The target is a cupin domain-containing protein from Pseudomonadota.

Target sequence: MNHVFQLGIQDALAKLPGPDPDNRHYEILFQRGTAELLVYAPKGTDEQEIHDRDEFYFITQGSGKFFDGEKVTEVGAGCALFVAAGVEHRFLDFSDDLSMWVVFYGPVGGERGTTSP

Starting nanobody, numbered sequentially along the chain: QVKLEESGGGLVQAGGSLRLSCAASERSSSIRDMAWFRQAPGAEREFVAVITWKFGVTYYADSVKGRFTISRDNAKVTVYLQMNNLKREDTAVYFCAVNRGMSFSLLPERYKYWGQGTQVTVSS

Here is the predicted structure of the unmutated complex.
């Protein structure tokens, strides 16, 4: 089956409920096999939990800090982040307009791949 | 607080079928996925099947592929597990669970809301 998917960030953000803290601030936009594409625009506190699969964040707007389980770094529009399965992480001290694409993919526990020290 | 009500368990002969149901008290739009897990006596709780709520994509443990089918009714906020060709090793307490996180999961520690469980016993 041949799939082409196209959605602009503003149209993706329009699918989110309002900014209230109790609302879900992400939406699943596309799913094929193990791959999922989401839009994420956290409000207030980023309460996400550890994820079981590898993931990318592609920040589209705004700025903030990112905790990767060990250190905190600055992030903003144009930043790409990779987080391996099982790594604690969260956004901190972020602007009201922080938004991003999220891609989850691969098997539970992450890919078998290695990174050289 | 999400409440989950399981039903459909019971005693069945090997080769038989059962259909489990689990209704959630949660709004359909708040659910990331719903899953079935099971626990045999003296064993750890293990993953059986999951369905993602929005797109209905399913994943199964290898031990049940081809025999079990997970499905959902979004309007009733209910997940089902059709269990065919049951084997004695399928005997367990079956739990439904709801995940509201950003990613779907196959791991029980990722699920915060659980039903009380329903017993499935497969006799020879």
């Amino acid at each position: 089956m041949n799939h082409v998917f196209q959605l602009g960030i503003q149209d993706a953000l329009a699918k989110l409920p309002g900014p209230d803290p109790d609302n879900r601030h992400y939406e699943i936009l596309f799913q094929r096999g193990t791959a999922e594409l989401l839009v994420y625009a956290p409000k207030g506190t980023d309460e996400q939990e550890i994820h079981d699969r590898d993931e990318f964040y592609f920040i589209t707007q705004g700025s903030g800090k990112f905790f990767d389980g060990e250190k905190v770094t600055e992030v903003g529009a144009g930043c790409a982040l990779f987080v391996a399965a099982g790594v604690e992480h969260r956004f901190l001290d972020f602007s009201d307009d922080l938004s991003m694409w999220v891609v989850f993919y691969g098997p539970v526990g992450g890919e078998r791949g290695t990174t050289s020290p | 607080q999400v409440k989950l009500e399981e039903s459909g368990g019971g005693l069945v002969q090997a080769g038989g079928s059962l259909r489990l149901s689990c209704a959630a008290s949660e709004r359909s739009s708040s659910i990331r996925d719903m899953a079935w897990f099971r626990q045999a006596p003296g064993a750890e709780r293990e993953f059986v099947a999951v369905i993602t709520w929005k797109f209905g994509v399913t994943y199964y443990a290898d031990s049940v592929k081809g025999r079990f089918t997970i499905s959902r009714d979004n309007a009733k906020v209910t997940v089902y597990l059709q269990m065919n060709n049951l084997k004695r090793e399928d005997t367990a307490v079956y739990f439904c669970a709801v995940n509201r996180g950003m990613s779907f999961s196959l791991l029980p520690e990722r699920y915060k809301y659980w039903g009380q469980g329903t017993q499935v016993t497969v006799s020879s």

Nothing here is measured in a lab: all structures and effects on binding are a model's predictions.

## Trial 1: Arg32Tyr and Phe104Gly

With Arg32Tyr in CDR1 and Phe104Gly in CDR3, the nanobody is predicted to bind far worse. In the parent sequence, binder Arg32 forms a salt bridge with target Glu36, while binder Phe104 rests against target Glu36 and Arg53. Removing both the charge and the ring may undermine this patch, but the mutant cannot be placed reliably enough to tell.

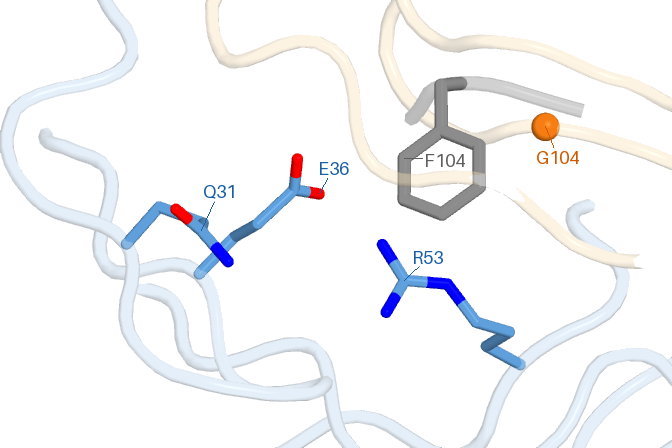
Phe104Gly is shown near target Gln31, Glu36 and Arg53, with the old side chain gray, the new residue orange and target residues blue. These views use one predicted model apiece and draw its polar contacts as dashes; only those that persist from model to model count as bonds in the text.

## Trial 2: Tyr59Arg and Phe104Leu

Pairing Tyr59Arg in CDR2 with Phe104Leu is predicted to be harmless, and the parent sequence stays. Binder position 59 loses a hydrogen bond to the backbone of target Gly33 and puts a positive charge near target Arg53. Binder Leu104 still leans on Arg53, suggesting that an aromatic ring is optional here.

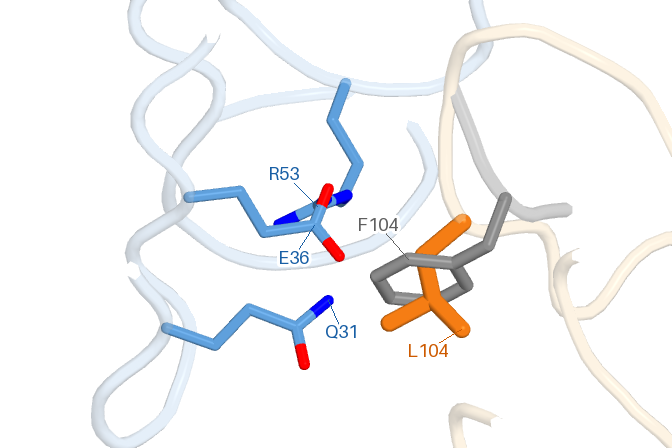
Phe104Leu appears beside target Gln31, Glu36 and Arg53.

## Trial 3: Met102Tyr and Arg110Trp

Predicted affinity falls with the CDR3 mutations Met102Tyr and Arg110Trp. Binder Met102 sits in a pocket lined by target Tyr26, Leu38, Tyr40, His51 and Phe104. Tyrosine loses Leu38 and His51, perhaps because a rigid ring adapts less readily. Binder Trp110 spreads along the target's Glu49 to Asp52 loop but gives up arginine's salt bridge to Asp52 and hydrogen bond to the Ile50 backbone.

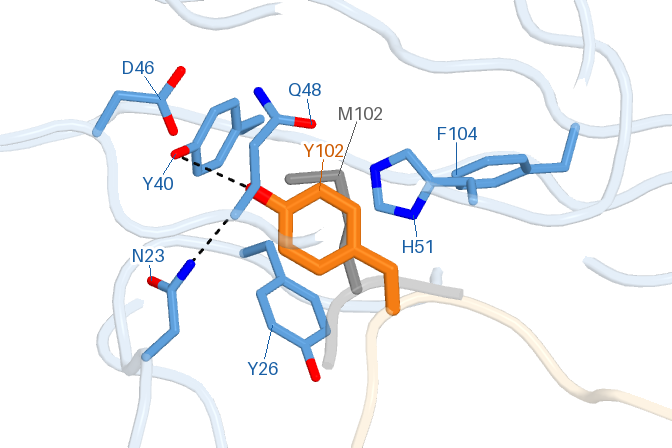
Met102Tyr is drawn among target Tyr26, Tyr40, His51 and Phe104.

## Trial 4: Met102Ile and Ser105Phe

Met102Ile with Ser105Phe is predicted to be harmful. In the target pocket, the shorter, branched isoleucine reaches only Tyr26 and Leu38. At binder position 105, a hydrogen bond to target Asp52 gives way to a nonpolar ring, a poor partner for a carboxylate. Either change could be responsible.

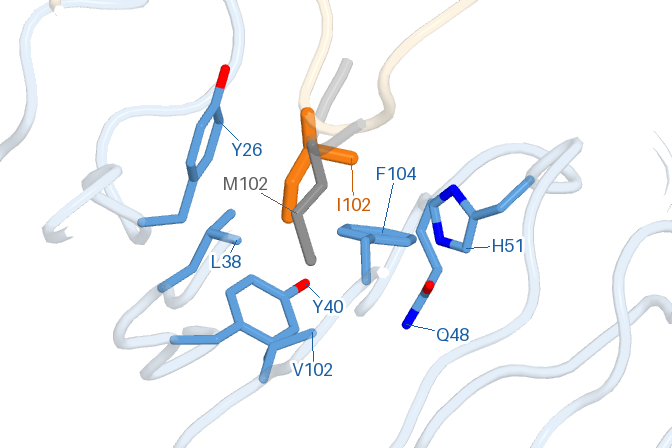
Met102Ile is shown with target Tyr26, Leu38, Tyr40 and Phe104.

## Trial 5: Ser103Arg and Phe104Asn

Computed binding holds steady with Ser103Arg and Phe104Asn, so neither is kept. Binder Arg103 gains a salt bridge to target Glu55 and hydrogen bonds to Gln48 and Tyr57, while binder Asn104 hydrogen-bonds to target Glu36 and Arg53. The cost of stripping water from these polar groups may cancel the benefit.

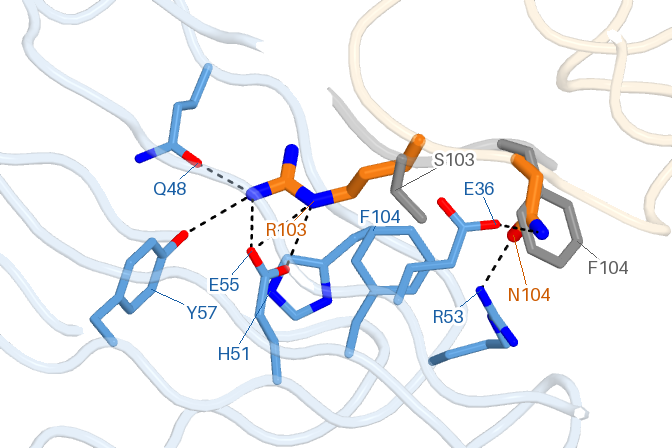
Ser103Arg and Phe104Asn appear with target Glu36, Gln48, Arg53, Glu55 and Tyr57.

## Trial 6: Ser29His and Phe55Met

The design carrying Ser29His in CDR1 and Phe55Met in CDR2 is predicted to bind more weakly. Binder Phe55 lies along the target strand from Ile28 to Gln31, whereas methionine touches only Gln31. Binder His29 picks up target Pro19, which may be too little to replace the ring's broad coverage.

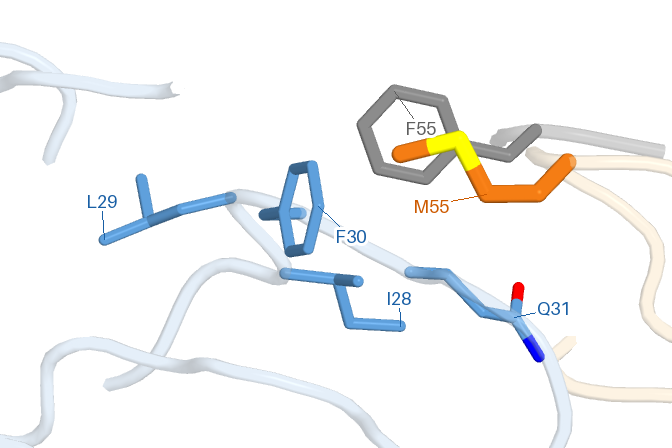
Phe55Met is drawn beside target Ile28, Leu29, Phe30 and Gln31.

## Trial 7: Ser103Pro and Ser105Trp

Ser103Pro and Ser105Trp send computed binding down sharply. Binder position 103 leaves target Phe104 for Ile28 and Glu36, and binder Trp105 only grazes the loop where serine hydrogen-bonds to target Asp52. Binder Met102 also loses target Tyr40, so proline's constrained backbone or tryptophan's bulk may be distorting CDR3.

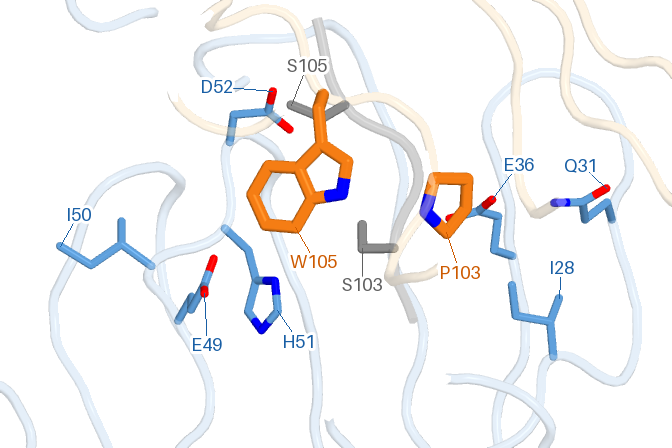
Ser103Pro and Ser105Trp are shown near target Ile28, Glu36 and Asp52, with the old binder laid onto the new pose.

## Trial 8: Gly101Ala and Leu107Ile

Predicted affinity rises with Gly101Ala and Leu107Ile, and both enter the parent sequence. Binder Ala101 keeps its backbone hydrogen bond to target Tyr26, while binder Ile107 stays against target Asp52 and lets go of Val108. Elsewhere, binder Arg32 and Lys54 gain packing against target Tyr26 and Ile28, respectively, though binder Thr52 and Tyr59 lose hydrogen bonds. These contacts offer no clear explanation; alanine may steady the loop by being less flexible than glycine.

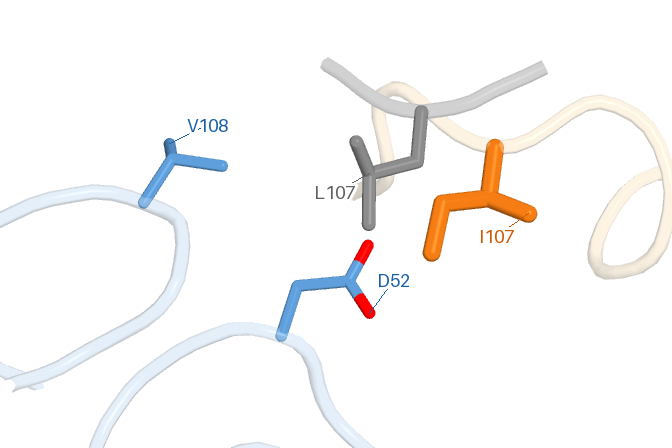
Leu107Ile appears next to target Asp52 and Val108.

## Trial 9: Ile31Lys and Ser103Lys

Ile31Lys and Ser103Lys together are predicted to be very harmful. In the parent sequence, binder Ile31 has no stable target contact, and binder Ser103 tucks against target His51 and Phe104. The mutant has no trustworthy pose, leaving the cause open. Positive charge at 103 is an incomplete explanation, since arginine is tolerated in trial 5.

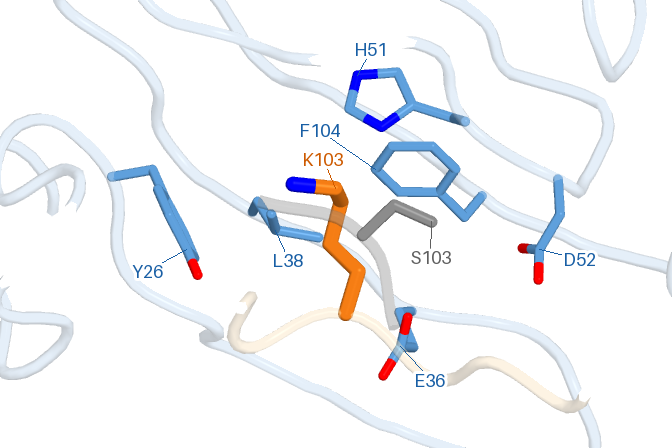
Ser103Lys is drawn with target Glu36, His51, Asp52 and Phe104.

## Trial 10: Ser29Ile and Arg100Asn

Ser29Ile and Arg100Asn leave predicted affinity about level and are not adopted. Binder position 29 loses its backbone hydrogen bond to target Arg24, while neighboring binder Arg27 and Ser30 gain polar contacts with target Asp20 and Asp22, possibly compensating. Binder position 100 bonds to target Tyr26 through its backbone, which asparagine does too.

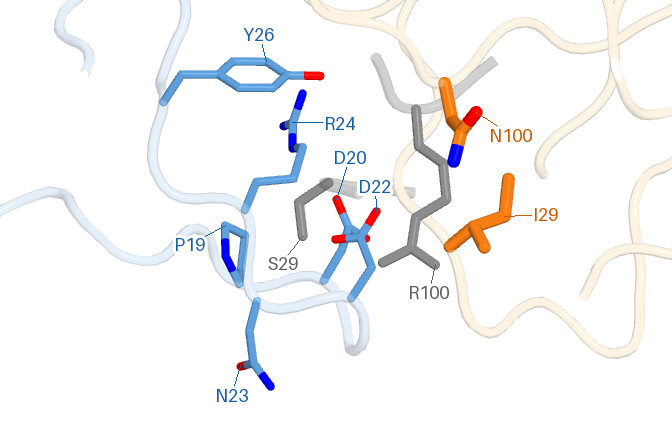
Arg100Asn and Ser29Ile are shown with target Asp20, Asp22, Arg24 and Tyr26.

## Trial 11: Ser29Thr and Ile107Phe

Ser29Thr with Ile107Phe is predicted to be harmless, leaving the parent sequence in place. Binder Thr29 preserves the backbone bond to target Arg24, and binder Phe107 meets target Asp52 as isoleucine does. The larger ring finds no additional partner.

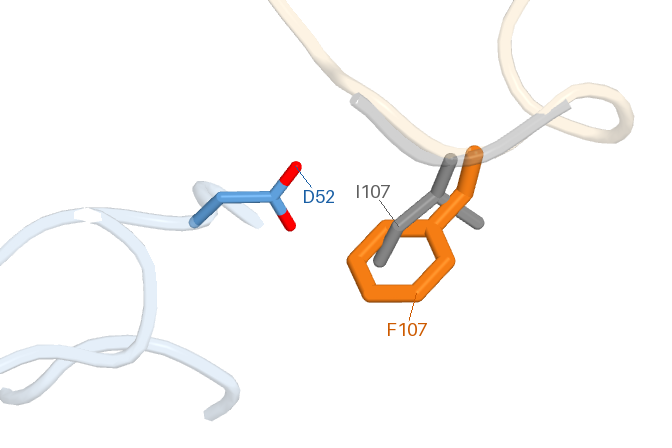
Ile107Phe appears beside target Asp52.

## Trial 12: Ser29Thr and Leu106Ile

Computed binding is essentially unchanged by Ser29Thr and Leu106Ile, and the pair is set aside. Binder Thr29 again holds target Arg24. Binder Ile106 maintains the hydrophobic contact with target Val108 and adds a backbone hydrogen bond to Asp52, with no evident net benefit.

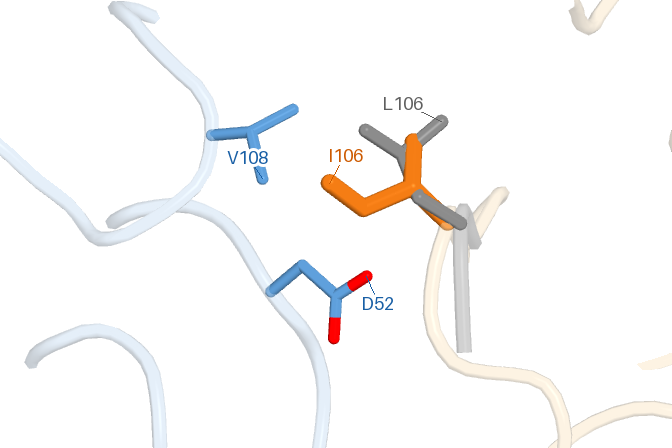
Leu106Ile is drawn near target Asp52 and Val108.

## Trial 13: Ser29Tyr and Met102Asn

With Ser29Tyr and Met102Asn, the nanobody is predicted to bind worse. Binder Tyr29 trades the backbone bond to target Arg24 for contact with Pro19 and Pro21. Binder Asn102 hydrogen-bonds to target His51 but loses Leu38 and Tyr40. Like isoleucine, it may be too short to fill the pocket.

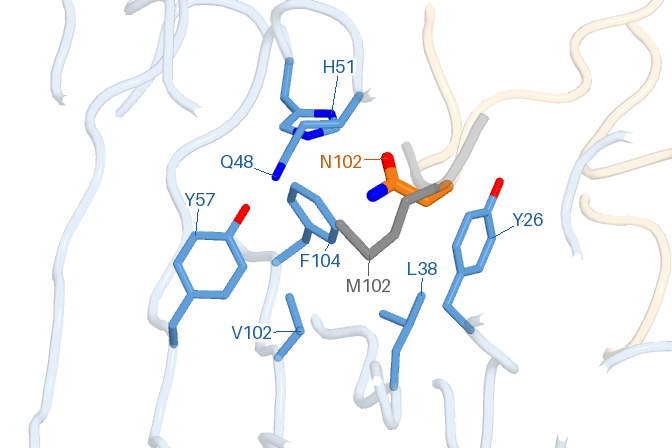
Met102Asn is shown among target Tyr26, Leu38, His51 and Phe104.

## Trial 14: Ser103Phe and Arg110Val

Computed binding goes down with Ser103Phe and Arg110Val. Binder Phe103 retains target His51 and Phe104 and adds Glu49. Binder Val110, however, merely brushes target Asp52, and its side chain cannot replace arginine's hydrogen bond to the Ile50 backbone. That loss is a plausible cause, though bulk at 103 may also contribute.

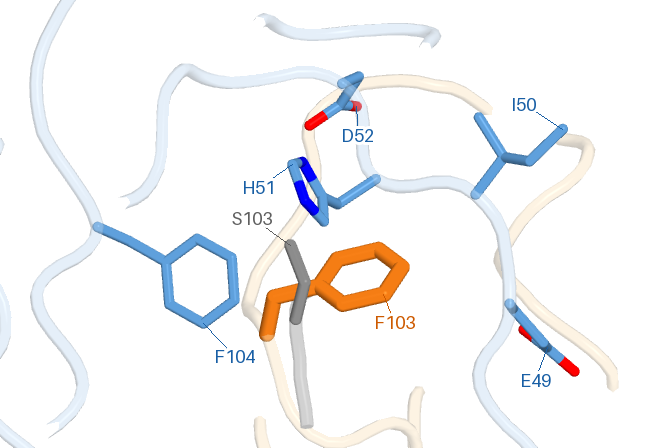
Ser103Phe appears with target Glu49, His51 and Phe104.

## Trial 15: Phe104Arg and Arg110Asn

The combination of Phe104Arg and Arg110Asn is predicted to be helpful and joins the parent sequence. Binder Arg104 still lies against target Arg53, despite their like charges, and adds a salt bridge to Asp52. Binder Asn110 shifts from target Ile50 to Glu49, while binder Ser105 and Ile107 release target Asp52. The new charge pair may outweigh the repulsion and lost contacts, although neither mutation is tested alone.

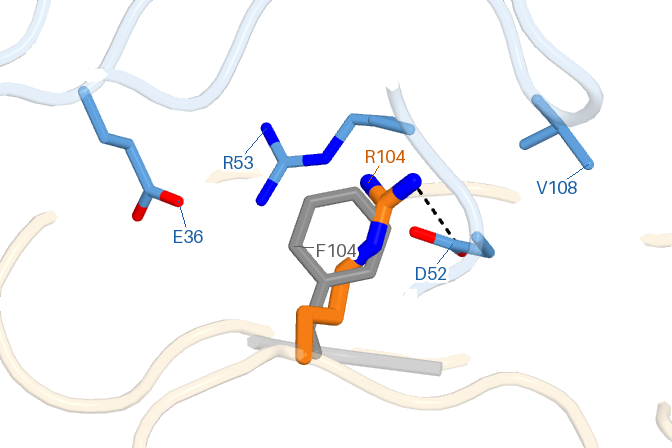
Phe104Arg is drawn with target Glu36, Asp52, Arg53 and Val108.

## Trial 16: Arg32Glu and Ala101Leu

Predicted affinity falls steeply with Arg32Glu and Ala101Leu. Reversing the charge at binder position 32 removes the salt bridge to target Glu36 and the packing against Tyr26, while the bulkier binder Leu101 reaches target Glu49. The nanobody shifts, and its Arg104 loses the bridge to target Asp52. Charge repulsion, crowding or both could drive the movement.

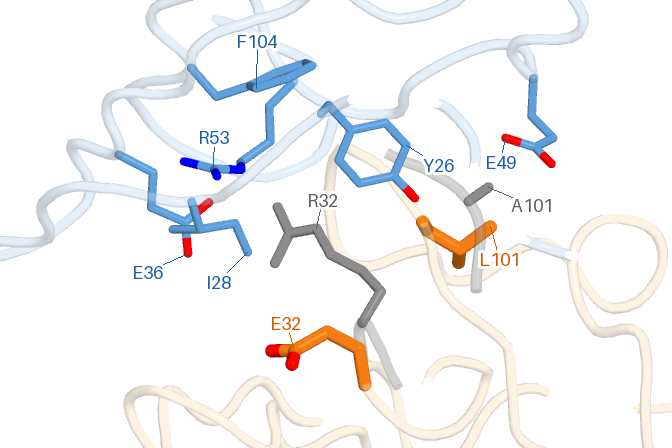
Arg32Glu and Ala101Leu are shown with target Tyr26, Ile28, Glu36 and Glu49.

## Trial 17: Met102Lys and Leu106Ile

The design with Met102Lys and Leu106Ile is predicted to bind more tightly and becomes the parent sequence. Binder Lys102 preserves methionine's packing against target Tyr26, Leu38, Tyr40 and Phe104, though not Val102. Its charged tip adds a salt bridge to target Glu55 and hydrogen bonds to Gln48 and Tyr57, suiting a pocket with greasy walls and a polar end. Binder Ile106 again bonds to target Asp52 through its backbone. Given the neutral result in trial 12, lysine seems the likelier contributor.

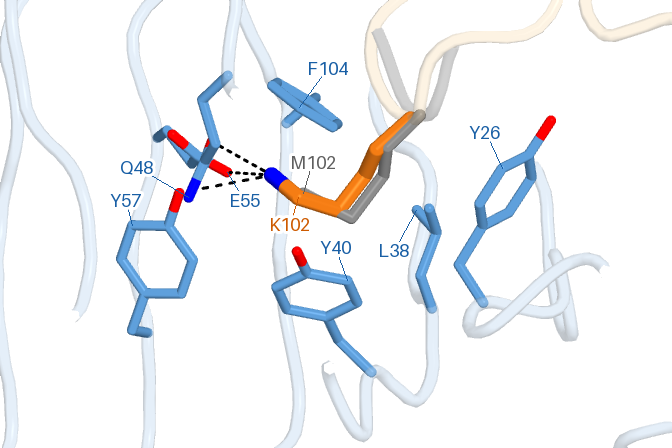
Met102Lys appears among target Tyr26, Leu38, Tyr40, Gln48, Glu55, Tyr57 and Phe104.

## Trial 18: Arg104Leu and Ile106Leu

Arg104Leu with Ile106Leu is predicted to bind far more weakly, so the parent sequence stands. Binder Leu104 loses the salt bridge to target Asp52 and hardly reaches Arg53. Binder Leu106 keeps its backbone bond to target Asp52 but no longer packs against it. Leucine at 104 is tolerated in trial 2, where binder Ser105 and Arg110 engage target Asp52 in the parent sequence; without those contacts, the interface may depend more on Arg104.

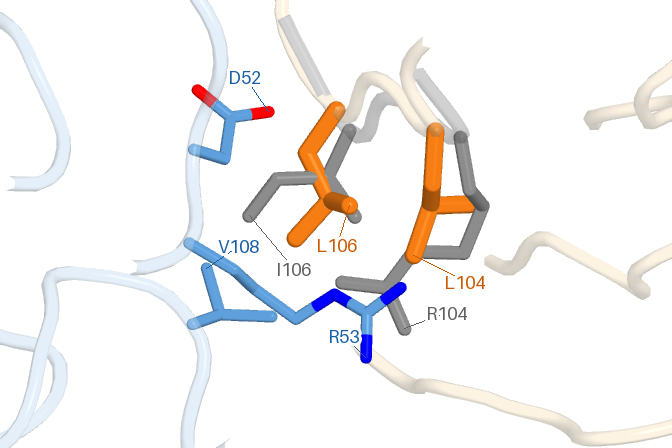
Ile106Leu and Arg104Leu are drawn beside target Asp52, Arg53 and Val108.

## What this target wants

The best design comes from trial 17 and is predicted to bind far better than the starting nanobody. It carries Gly101Ala, Met102Lys, Phe104Arg, Leu106Ile, Leu107Ile and Arg110Asn, all in CDR3.

Final sequence: QVKLEESGGGLVQAGGSLRLSCAASERSSSIRDMAWFRQAPGAEREFVAVITWKFGVTYYADSVKGRFTISRDNAKVTVYLQMNNLKREDTAVYFCAVNRAKSRSIIPENYKYWGQGTQVTVSS

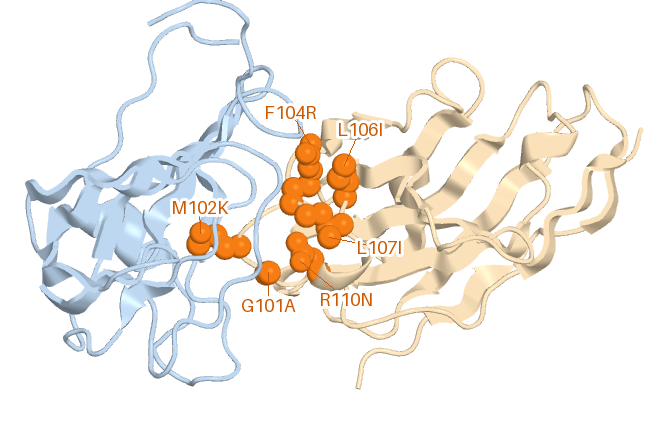
The final complex is shown with the target pale blue, the binder pale orange and side chains that differ from the start as orange spheres.

The predictions favor long, positive side chains aimed at the target's acids: binder Lys102 reaching through the pocket to Glu55, Arg104 at Asp52, and Arg32 at Glu36. Around them, they favor a small alanine at binder position 101, a hydrophobic residue at 106 against target Val108, and a polar residue at 110 that can hydrogen-bond to the backbone of target Ile50, as asparagine does in the final model. In CDR2, aromatic Phe55 covers the target strand from Ile28 to Gln31. Binder positions 100 and 107 appear more forgiving.

Because mutations come in pairs, the warnings are inferences. The predictions disfavor short, branched or aromatic replacements at binder position 102, loss of Arg32 or Phe55, large rings at 105, and nonpolar residues at 110. Serine remains the safe choice at 103, where only arginine appears in a design with no predicted penalty.